Substitutions in an antibody Fv against a ribonuclease P protein component

The starting design is an antibody Fv modelled against the protein component of ribonuclease P from Planctomycetota. Its structures, and every effect on binding described here, come from computation and not from measurement.

Target: MNDTIHTNTSLKKEQRLRKRKDFEKVFEEGTVFRCKNLNAYVLPNSLDFSRIGLVTGKKVGHAVERNRIRRLLRECFRLNKALLGPGLDVVLVAKKGFPTTFSGAEEEFKRLIGRLKIQRKSG

Starting design: VH: EVQLQQSGAELVKPGASVKLSCKASGYTDDSYEIYWVKQRPGQGPEWIGEIDFEFGFKKFNEKFKSKATLTVDKSSSTAYIQLSSLTSEDSAVYYCSSSDQDDPSSDAFHYWGQGTTLTVSS VL: DVVMTQTPKFLLVSAGDRVTITCKASQSVYEELAWYQQKPGQSPKLLIYYTSTRHTGVPDRFTGSGYGTDFTFTISAVQAEDLAVYFCQQGPITPMTFGGGTKLEIK

Predicted starting complex, target first:
Amino acid sequence: MNDTIHTNTSLKKEQRLRKRKDFEKVFEEGTVFRCKNLNAYVLPNSLDFSRIGLVTGKKVGHAVERNRIRRLLRECFRLNKALLGPGLDVVLVAKKGFPTTFSGAEEEFKRLIGRLKIQRKSG
Amino acid sequence: EVQLQQSGAELVKPGASVKLSCKASGYTDDSYEIYWVKQRPGQGPEWIGEIDFEFGFKKFNEKFKSKATLTVDKSSSTAYIQLSSLTSEDSAVYYCSSSDQDDPSSDAFHYWGQGTTLTVSS
Amino acid sequence: DVVMTQTPKFLLVSAGDRVTITCKASQSVYEELAWYQQKPGQSPKLLIYYTSTRHTGVPDRFTGSGYGTDFTFTISAVQAEDLAVYFCQQGPITPMTFGGGTKLEIK
Repeated sequence: MNDTIHTNTSLKKEQRLRKRKDFEKVFEEGTVFRCKNLNAYVLPNSLDFSRIGLVTGKKVGHAVERNRIRRLLRECFRLNKALLGPGLDVVLVAKKGFPTTFSGAEEEFKRLIGRLKIQRKSG
Repeated sequence: EVQLQQSGAELVKPGASVKLSCKASGYTDDSYEIYWVKQRPGQGPEWIGEIDFEFGFKKFNEKFKSKATLTVDKSSSTAYIQLSSLTSEDSAVYYCSSSDQDDPSSDAFHYWGQGTTLTVSS
Repeated sequence: DVVMTQTPKFLLVSAGDRVTITCKASQSVYEELAWYQQKPGQSPKLLIYYTSTRHTGVPDRFTGSGYGTDFTFTISAVQAEDLAVYFCQQGPITPMTFGGGTKLEIK
């Protein structure tokens, strides 16, 4: 019973995109999913898990705001990665006006996942 | 306040390459995208691709991936498109366009340069 | 690619008329649709984005609506300076694509 309740909400180091070359590949070859305050660039990988990269440019705010948004997006990914599923390299690009509250950020993140799931079924 | 100034008209021969420029002003920093658009007479615009000024990441319409090369020069706030192996099908007006730093729906083409007419003629 | 089909291709109307232009997407583009005006010899100019949000400085006679695949652009009372070609554009699905345009003439 306890084993079936276990959800893997941790974000391991290997589940993060860090190399510029990996970001460039996802931007160039990936499919883009655009929402009001958040874009996702998505490229299939050959792994048993998905990886996340985060881009928070200067247009989303000063360094403090950008750090907060990155933390919110990591938390959204960590708590919702089962909904995303395995086998994807995902680069999230925050846009100006991205929420600085968790509830707002999660709403945007789940909207993005919904669009991604619709297109993933189609293709 | 945002202004995009494009380079002048070009008349080139088939098989040549050409490099067109787009100088951006009125932004407070380099946190914006430059889009490139092709428009032939009597037709709708066609998105060629985009380049992020801050990070240099690029995205192309697959139709143009082998035709176009996108670069930026941060020090001059200038984006470039190089078009290679020109044919008469490349004759068009080429626009640069850019995102709005203050609008969350910046995936629209908020600002437009005046356009550069490219004529490929033997 | 997402095909954006605009109708009609051409309109000849009188000043003060209501104009309606439709744009149909070959697949859902959600609410991420924009409308542009291109006057003769000029660059396109953004009028409406996010389906119904007017860009700064755009008169309120220009409106947009829709969701998914069916979108409508309306000029409530056409003025002489509205002579232009109008385009729709979808953003969320790469490649970003434009409609073929609607030429509006005023007699």

Numbering runs sequentially along each chain and follows no antibody scheme. The target presents a largely basic face, which the Fv meets with acidic side chains. Heavy-chain Asp30, Glu33, Glu50, Asp102 and Asp107 form salt bridges among target Arg34, Lys58, Lys59, Lys95 and Lys96, while light-chain Glu31 and Glu32 pair with target Arg115. In CDR-H2, heavy-chain Phe55 rests on target Val55 and Gly57, and heavy-chain Phe57 lies along the target helix bearing Arg20, Phe23, Glu24 and Phe27. Each variant is made from the running best, initially this design, and compared with it.

The first variant is heavy-chain Lys58Thr, where the lysine grazes target Phe27 and Glu28. The model suggests this may render the binder less potent. No reliable pose emerges. Losing a positive charge near target Glu28 could matter, though the original contact is faint.

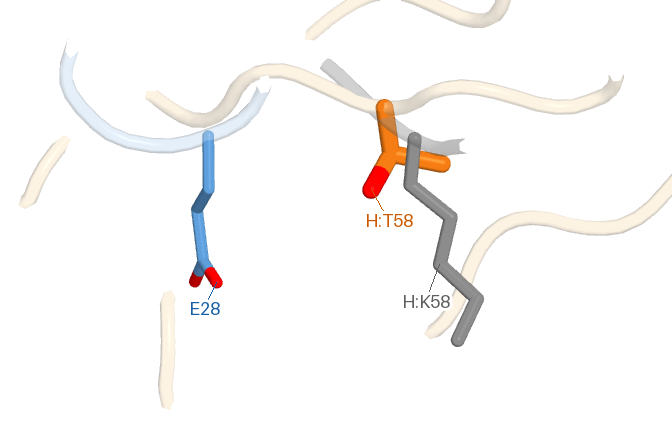
Heavy-chain Lys58Thr beside target Glu28, with the old side chain gray, the new one orange and target residues blue. In every panel, a dashed line is a polar contact in that particular model; the description keeps to bonds found in a majority of the models.

Heavy-chain Pro104Thr replaces a CDR-H3 proline that brushes target Lys36, Asn37, Lys95 and Lys96. Predicted binding is impaired, and the model cannot place the variant with confidence. Proline restricts the backbone, so it may help hold the loop in shape.

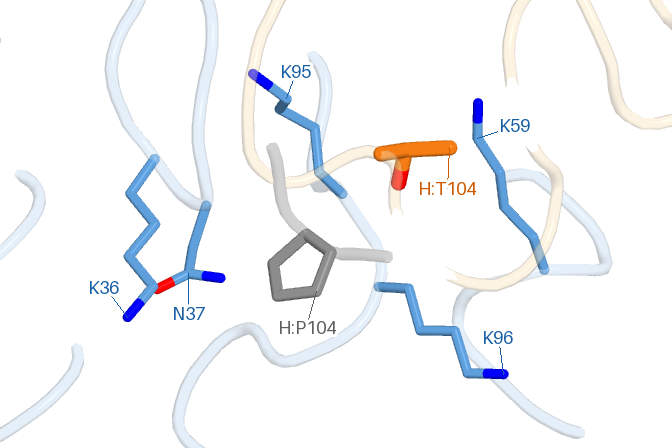
Heavy-chain Pro104Thr with target Lys36, Asn37, Lys59, Lys95 and Lys96.

The next variant combines heavy-chain Asp30Asn and Phe57Leu with light-chain Glu31Arg and Tyr50Glu. The aspartate pairs with target Lys58, the phenylalanine covers the helix around target Phe23, the glutamate pairs with target Arg115, and the tyrosine has no stable contact. From what the model says, the set likely diminishes binding greatly. The pose is uncertain. Removing salt bridges, shrinking an aromatic and setting arginine against arginine are all plausible costs, but they cannot be separated.

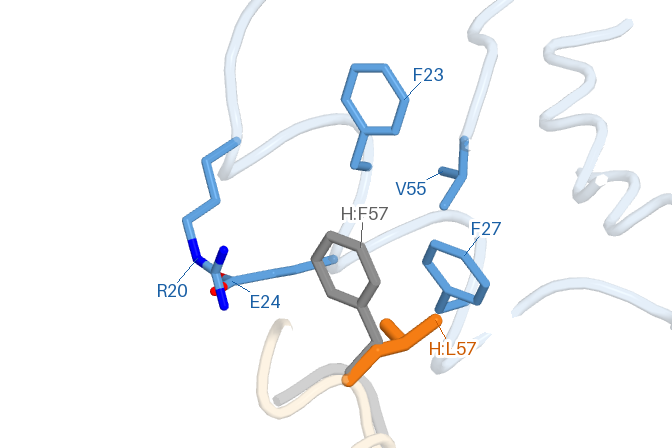
Heavy-chain Phe57Leu, overlaid on the earlier pose, with target Arg20, Phe23, Glu24, Phe27 and Val55.

Heavy-chain Ser105Val alters a serine in only glancing contact with target Lys36. It is computed to be an affinity-reducing change, and no dependable pose results. So light a contact does not explain the loss, though a branched, nonpolar residue may suit this loop poorly.

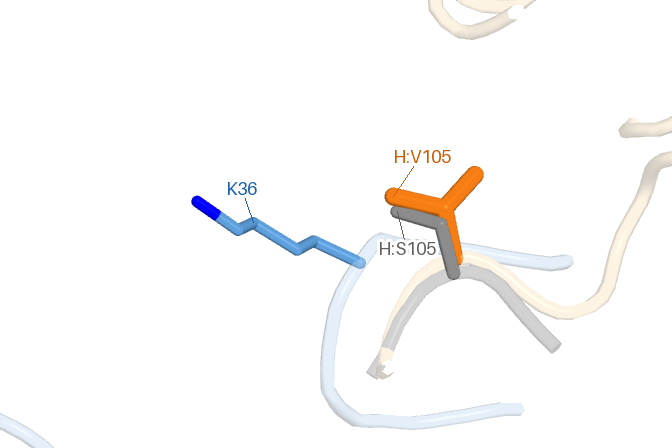
Heavy-chain Ser105Val near target Lys36.

Light-chain Tyr30Phe removes the hydroxyl from a ring lying against target Arg115. Introducing it is predicted to raise binding, and it joins the running best. The ring keeps that contact and also reaches target Ile118, a nonpolar neighbor that probably favors the less polar ring.

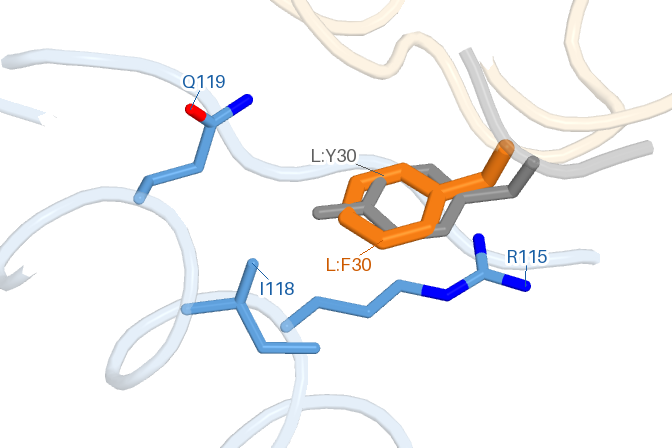
Light-chain Tyr30Phe with target Arg115, Ile118 and Gln119.

Heavy-chain Ser31Trp and Lys59Tyr come next, along with light-chain Phe30Tyr and Glu31Trp. The serine sits against target Lys58 and Lys59, and the heavy-chain lysine touches target Tyr41 and hydrogen-bonds to the backbone of target Phe27 and Gly30. The light-chain pair both engage target Arg115. In the model, these may render the binder far less potent, and its placement becomes unclear. Besides undoing the previous gain, the set puts bulky rings where polar contacts stood, which may crowd the interface.

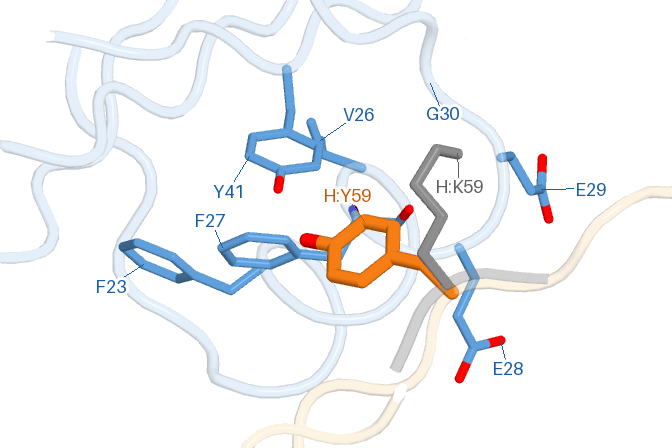
Heavy-chain Lys59Tyr, overlaid on the earlier pose, with target Phe23, Val26 through Gly30, and Tyr41.

Another variant joins heavy-chain Glu54Val and Asp107Pro to light-chain Pro92Trp and Ile93Gly. The glutamate hydrogen-bonds to the backbone of target Lys58, and the aspartate bridges target Arg34 and Lys95. The proline skims target Val32 through Arg34, and the isoleucine touches target Gln119. Binding-wise, the variant is predicted to be severely impaired. It has no trustworthy pose. The lost acids and altered loop backbones are both suspects, so tryptophan cannot be judged on its own.

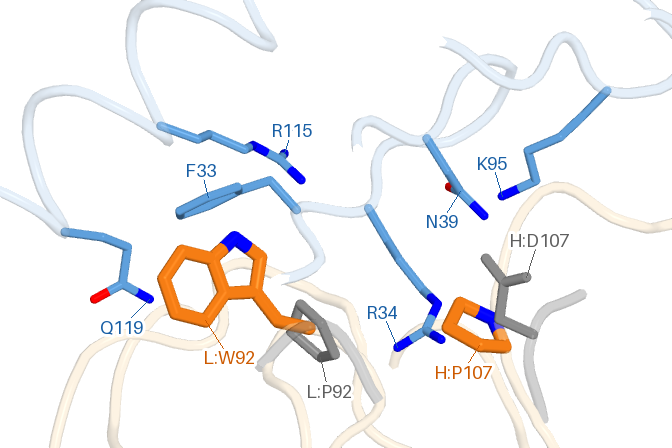
Light-chain Pro92Trp and heavy-chain Asp107Pro, overlaid on the earlier pose, with target Phe33, Arg34, Asn39, Lys95, Arg115 and Gln119.

Light-chain Pro92Phe changes only that CDR-L3 proline, at the edge of the target strand. The model says it likely enhances binding by a large margin, and it is carried forward. The ring nestles against target Phe33 and Arg115, and its backbone hydrogen-bonds to that of target Arg34. Light-chain Ile93 now touches target Thr31 and Phe33, and light-chain Thr94 pairs backbones with target Val32, although heavy-chain Lys59 and Pro104 lose some contacts. Unlike proline, phenylalanine has a backbone NH to donate, which probably helps the loop pair with the strand while the ring adds packing.

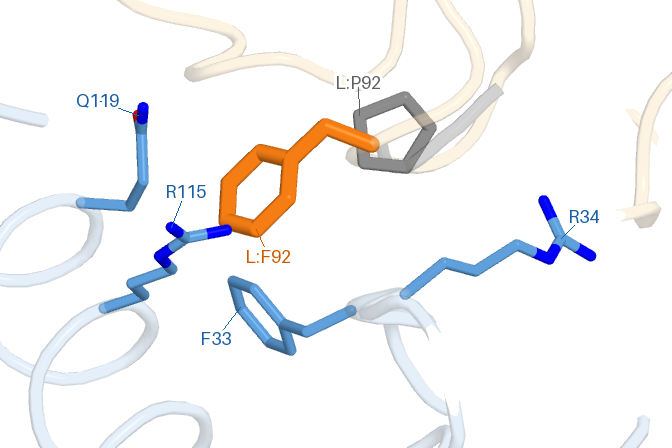
Light-chain Pro92Phe with target Phe33, Arg34, Arg115 and Gln119.

Heavy-chain Phe55Val and Asp102Glu are then combined with light-chain Tyr50Arg and Phe92Met. The old residues meet, respectively, target Val55 and Gly57, target Lys96, target Lys36, and target Phe33 and Arg115. The combination is computed to be strongly affinity-reducing. The glutamate and arginine keep their predecessors' partners, but the valine only grazes target Arg20. The methionine retains the backbone bond while trading its packing partners for target Gln119. Lost aromatic packing is a likely cause, though no substitution is isolated.

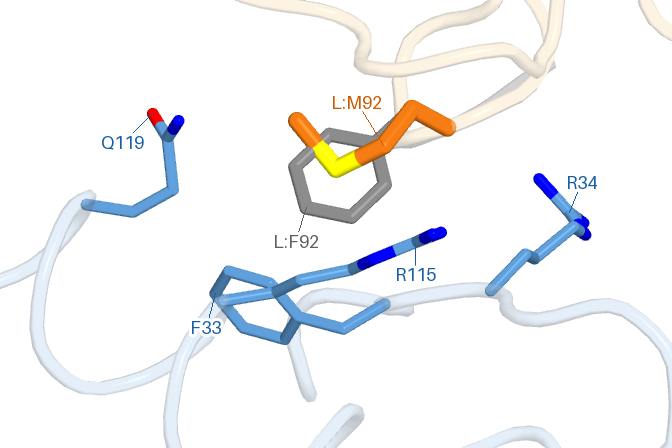
Light-chain Phe92Met with target Phe33, Arg34, Arg115 and Gln119.

The following variant carries heavy-chain Glu33Ile, Gly56Arg and Lys58Thr with light-chain Thr94Ser. The glutamate pairs with target Lys59, the glycine brushes target Arg20, the lysine skims target Phe27 and Glu28, and the threonine hydrogen-bonds to target Val32. Introducing them is expected to raise binding, and all four enter the running best. The isoleucine gives up the salt bridge, the other positions keep their contacts, and heavy-chain Pro104 settles against target Lys36. These shifts do not explain the gain. Heavy-chain Lys58Thr fared worse alone, so its effect may depend on context or be outweighed here.

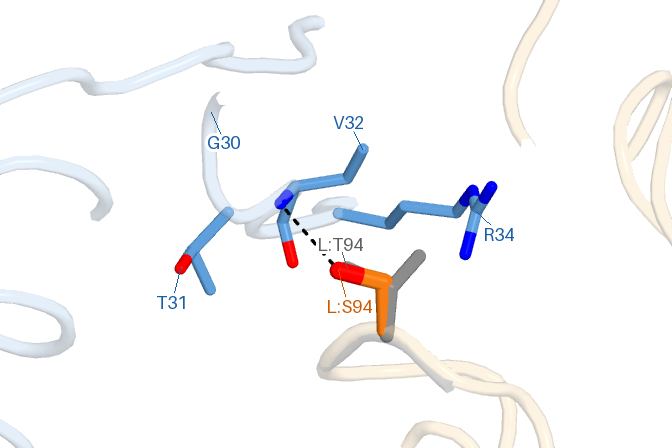
Light-chain Thr94Ser with target Gly30, Thr31, Val32 and Arg34.

Light-chain Phe30Asp puts an acid in place of the ring against target Arg115. The prediction is that it may render the binder far less potent. No convincing pose remains. Although aspartate could pair with arginine, this position seems to need a broad packing surface, which tyrosine and phenylalanine both supply.

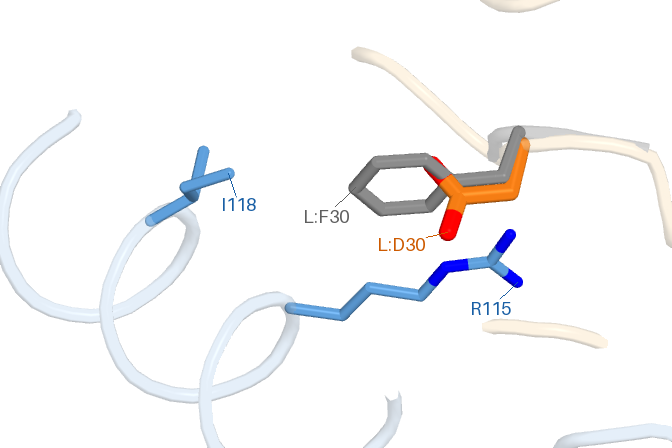
Light-chain Phe30Asp, overlaid on the earlier pose, with target Arg115 and Ile118.

Heavy-chain Phe57Tyr and Asp102Glu are next tried with light-chain Gly91Asp and Ser94Glu. The phenylalanine lies along the helix around target Phe23, the aspartate and glycine lightly touch target Lys96 and Arg34 respectively, and the serine bonds to target Val32. Modelled binding is heavily impaired, with no reliable pose. Larger, charged side chains may disturb the pairing of CDR-L3 with the strand, but the heavy-chain changes could also contribute.

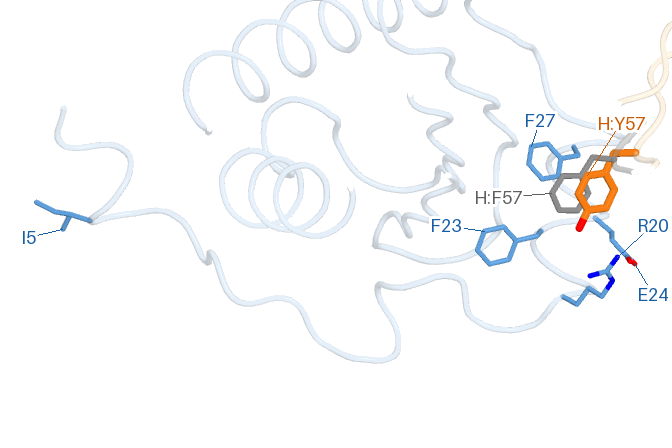
Heavy-chain Phe57Tyr with target Ile5, Arg20, Phe23, Glu24 and Phe27.

Light-chain Tyr50Phe concerns a tyrosine that now rests on target Lys36 and hydrogen-bonds to its backbone. By the model's account, it likely has no real effect on binding, and the running best stands. The hydrogen bond goes while the packing stays, suggesting that the hydroxyl is dispensable.

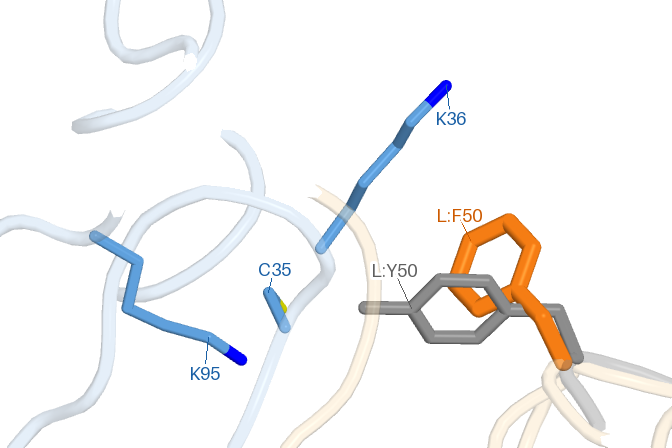
Light-chain Tyr50Phe with target Cys35, Lys36 and Lys95.

Heavy-chain Phe55Val, now alone, replaces the residue that covers target Val55 and Gly57 and bonds through its backbone to target Arg20. It is predicted to be a sharply affinity-reducing change. The valine holds no lasting contact, and heavy-chain Asp30 and Glu54 lose their grip on target Lys58, though light-chain Glu32 regains a salt bridge with target Arg115. The ring appears to anchor this part of the interface.

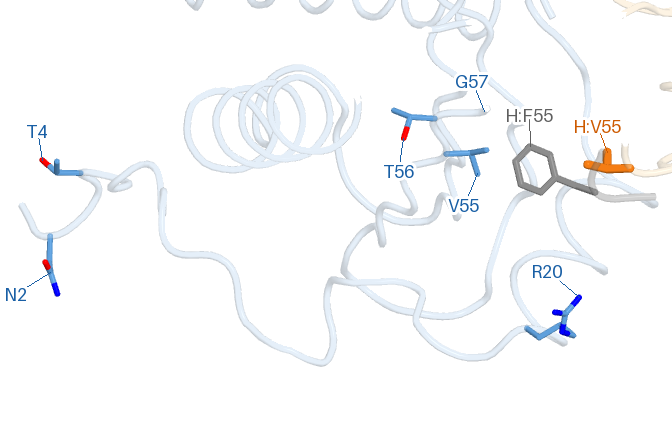
Heavy-chain Phe55Val with target Asn2, Thr4, Arg20, Val55, Thr56 and Gly57.

Heavy-chain Asp102Leu changes an aspartate that by now only grazes target Lys96. Introducing it is expected to leave binding about intact, and it is not carried forward. The leucine is equally peripheral, with small contact shifts nearby in CDR-H3, so the charge seems to add little here.

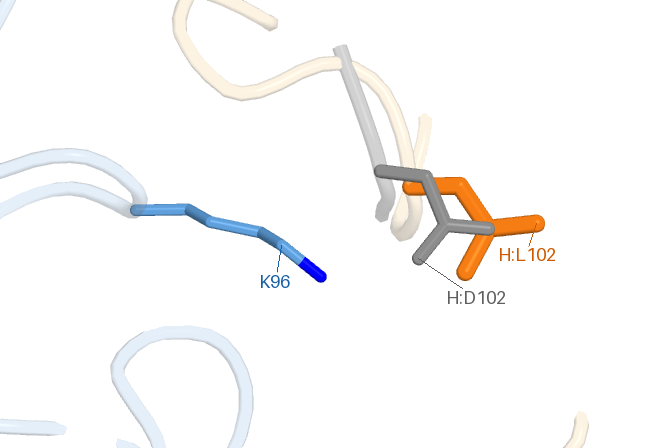
Heavy-chain Asp102Leu near target Lys96.

Light-chain Tyr50Glu offers an acid in place of the ring on target Lys36. In the model, it may render the binder less potent. The glutamate finds no stable partner. Since phenylalanine is tolerated, packing against the lysine probably matters more than opposing its charge.

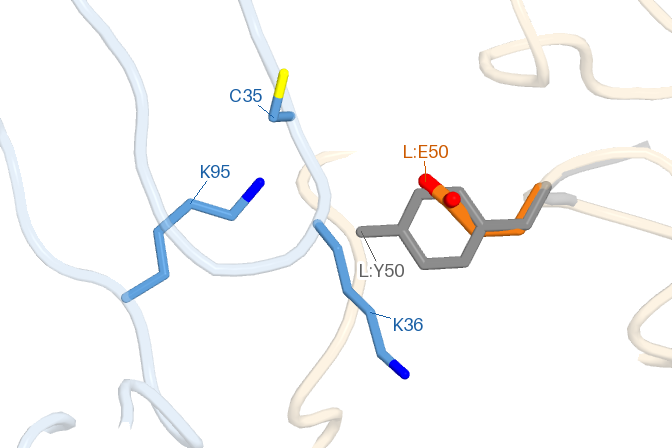
Light-chain Tyr50Glu with target Cys35, Lys36 and Lys95.

The best design overall carries heavy-chain Glu33Ile, Gly56Arg and Lys58Thr and light-chain Tyr30Phe, Pro92Phe and Thr94Ser. It is predicted to bind far better than the start, with a confidently modelled interface.

Final design: VH: EVQLQQSGAELVKPGASVKLSCKASGYTDDSYIIYWVKQRPGQGPEWIGEIDFEFRFTKFNEKFKSKATLTVDKSSSTAYIQLSSLTSEDSAVYYCSSSDQDDPSSDAFHYWGQGTTLTVSS VL: DVVMTQTPKFLLVSAGDRVTITCKASQSVFEELAWYQQKPGQSPKLLIYYTSTRHTGVPDRFTGSGYGTDFTFTISAVQAEDLAVYFCQQGFISPMTFGGGTKLEIK

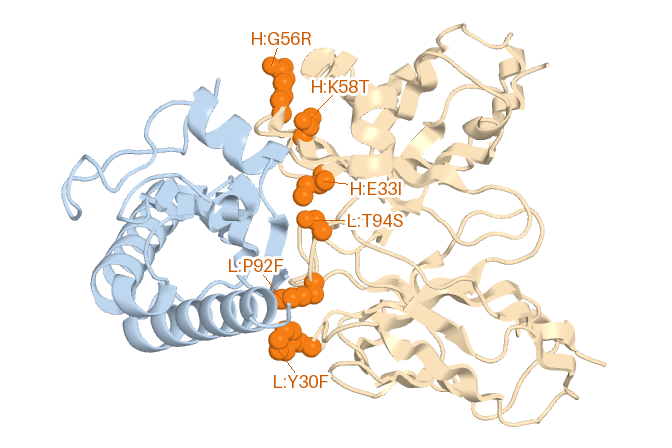
The whole final complex, with the target pale blue, the binder pale orange and side chains that differ from the start as orange spheres.

The predictions favor aromatic anchors on this basic target: phenylalanine at light-chain 92 against target Phe33 and Arg115, at light-chain 30 beside target Arg115, and at heavy-chain 55 over target Val55 and Gly57, with tyrosine or phenylalanine at light-chain 50 on target Lys36. They also favor a CDR-L3 backbone free to pair with target Val32 and Arg34, with serine or threonine at light-chain 94. Heavy-chain Phe57 and the salt bridges from heavy-chain Asp30, Glu50 and Asp107 and light-chain Glu31 persist in the best design and seem worth keeping, though none is tested alone. Heavy-chain 102 tolerates leucine, whereas heavy-chain Pro104 and Ser105 fare better than the replacements tried. Above all, the predictions argue against shrinking the anchoring rings or trading them for acids simply because a lysine or arginine is nearby.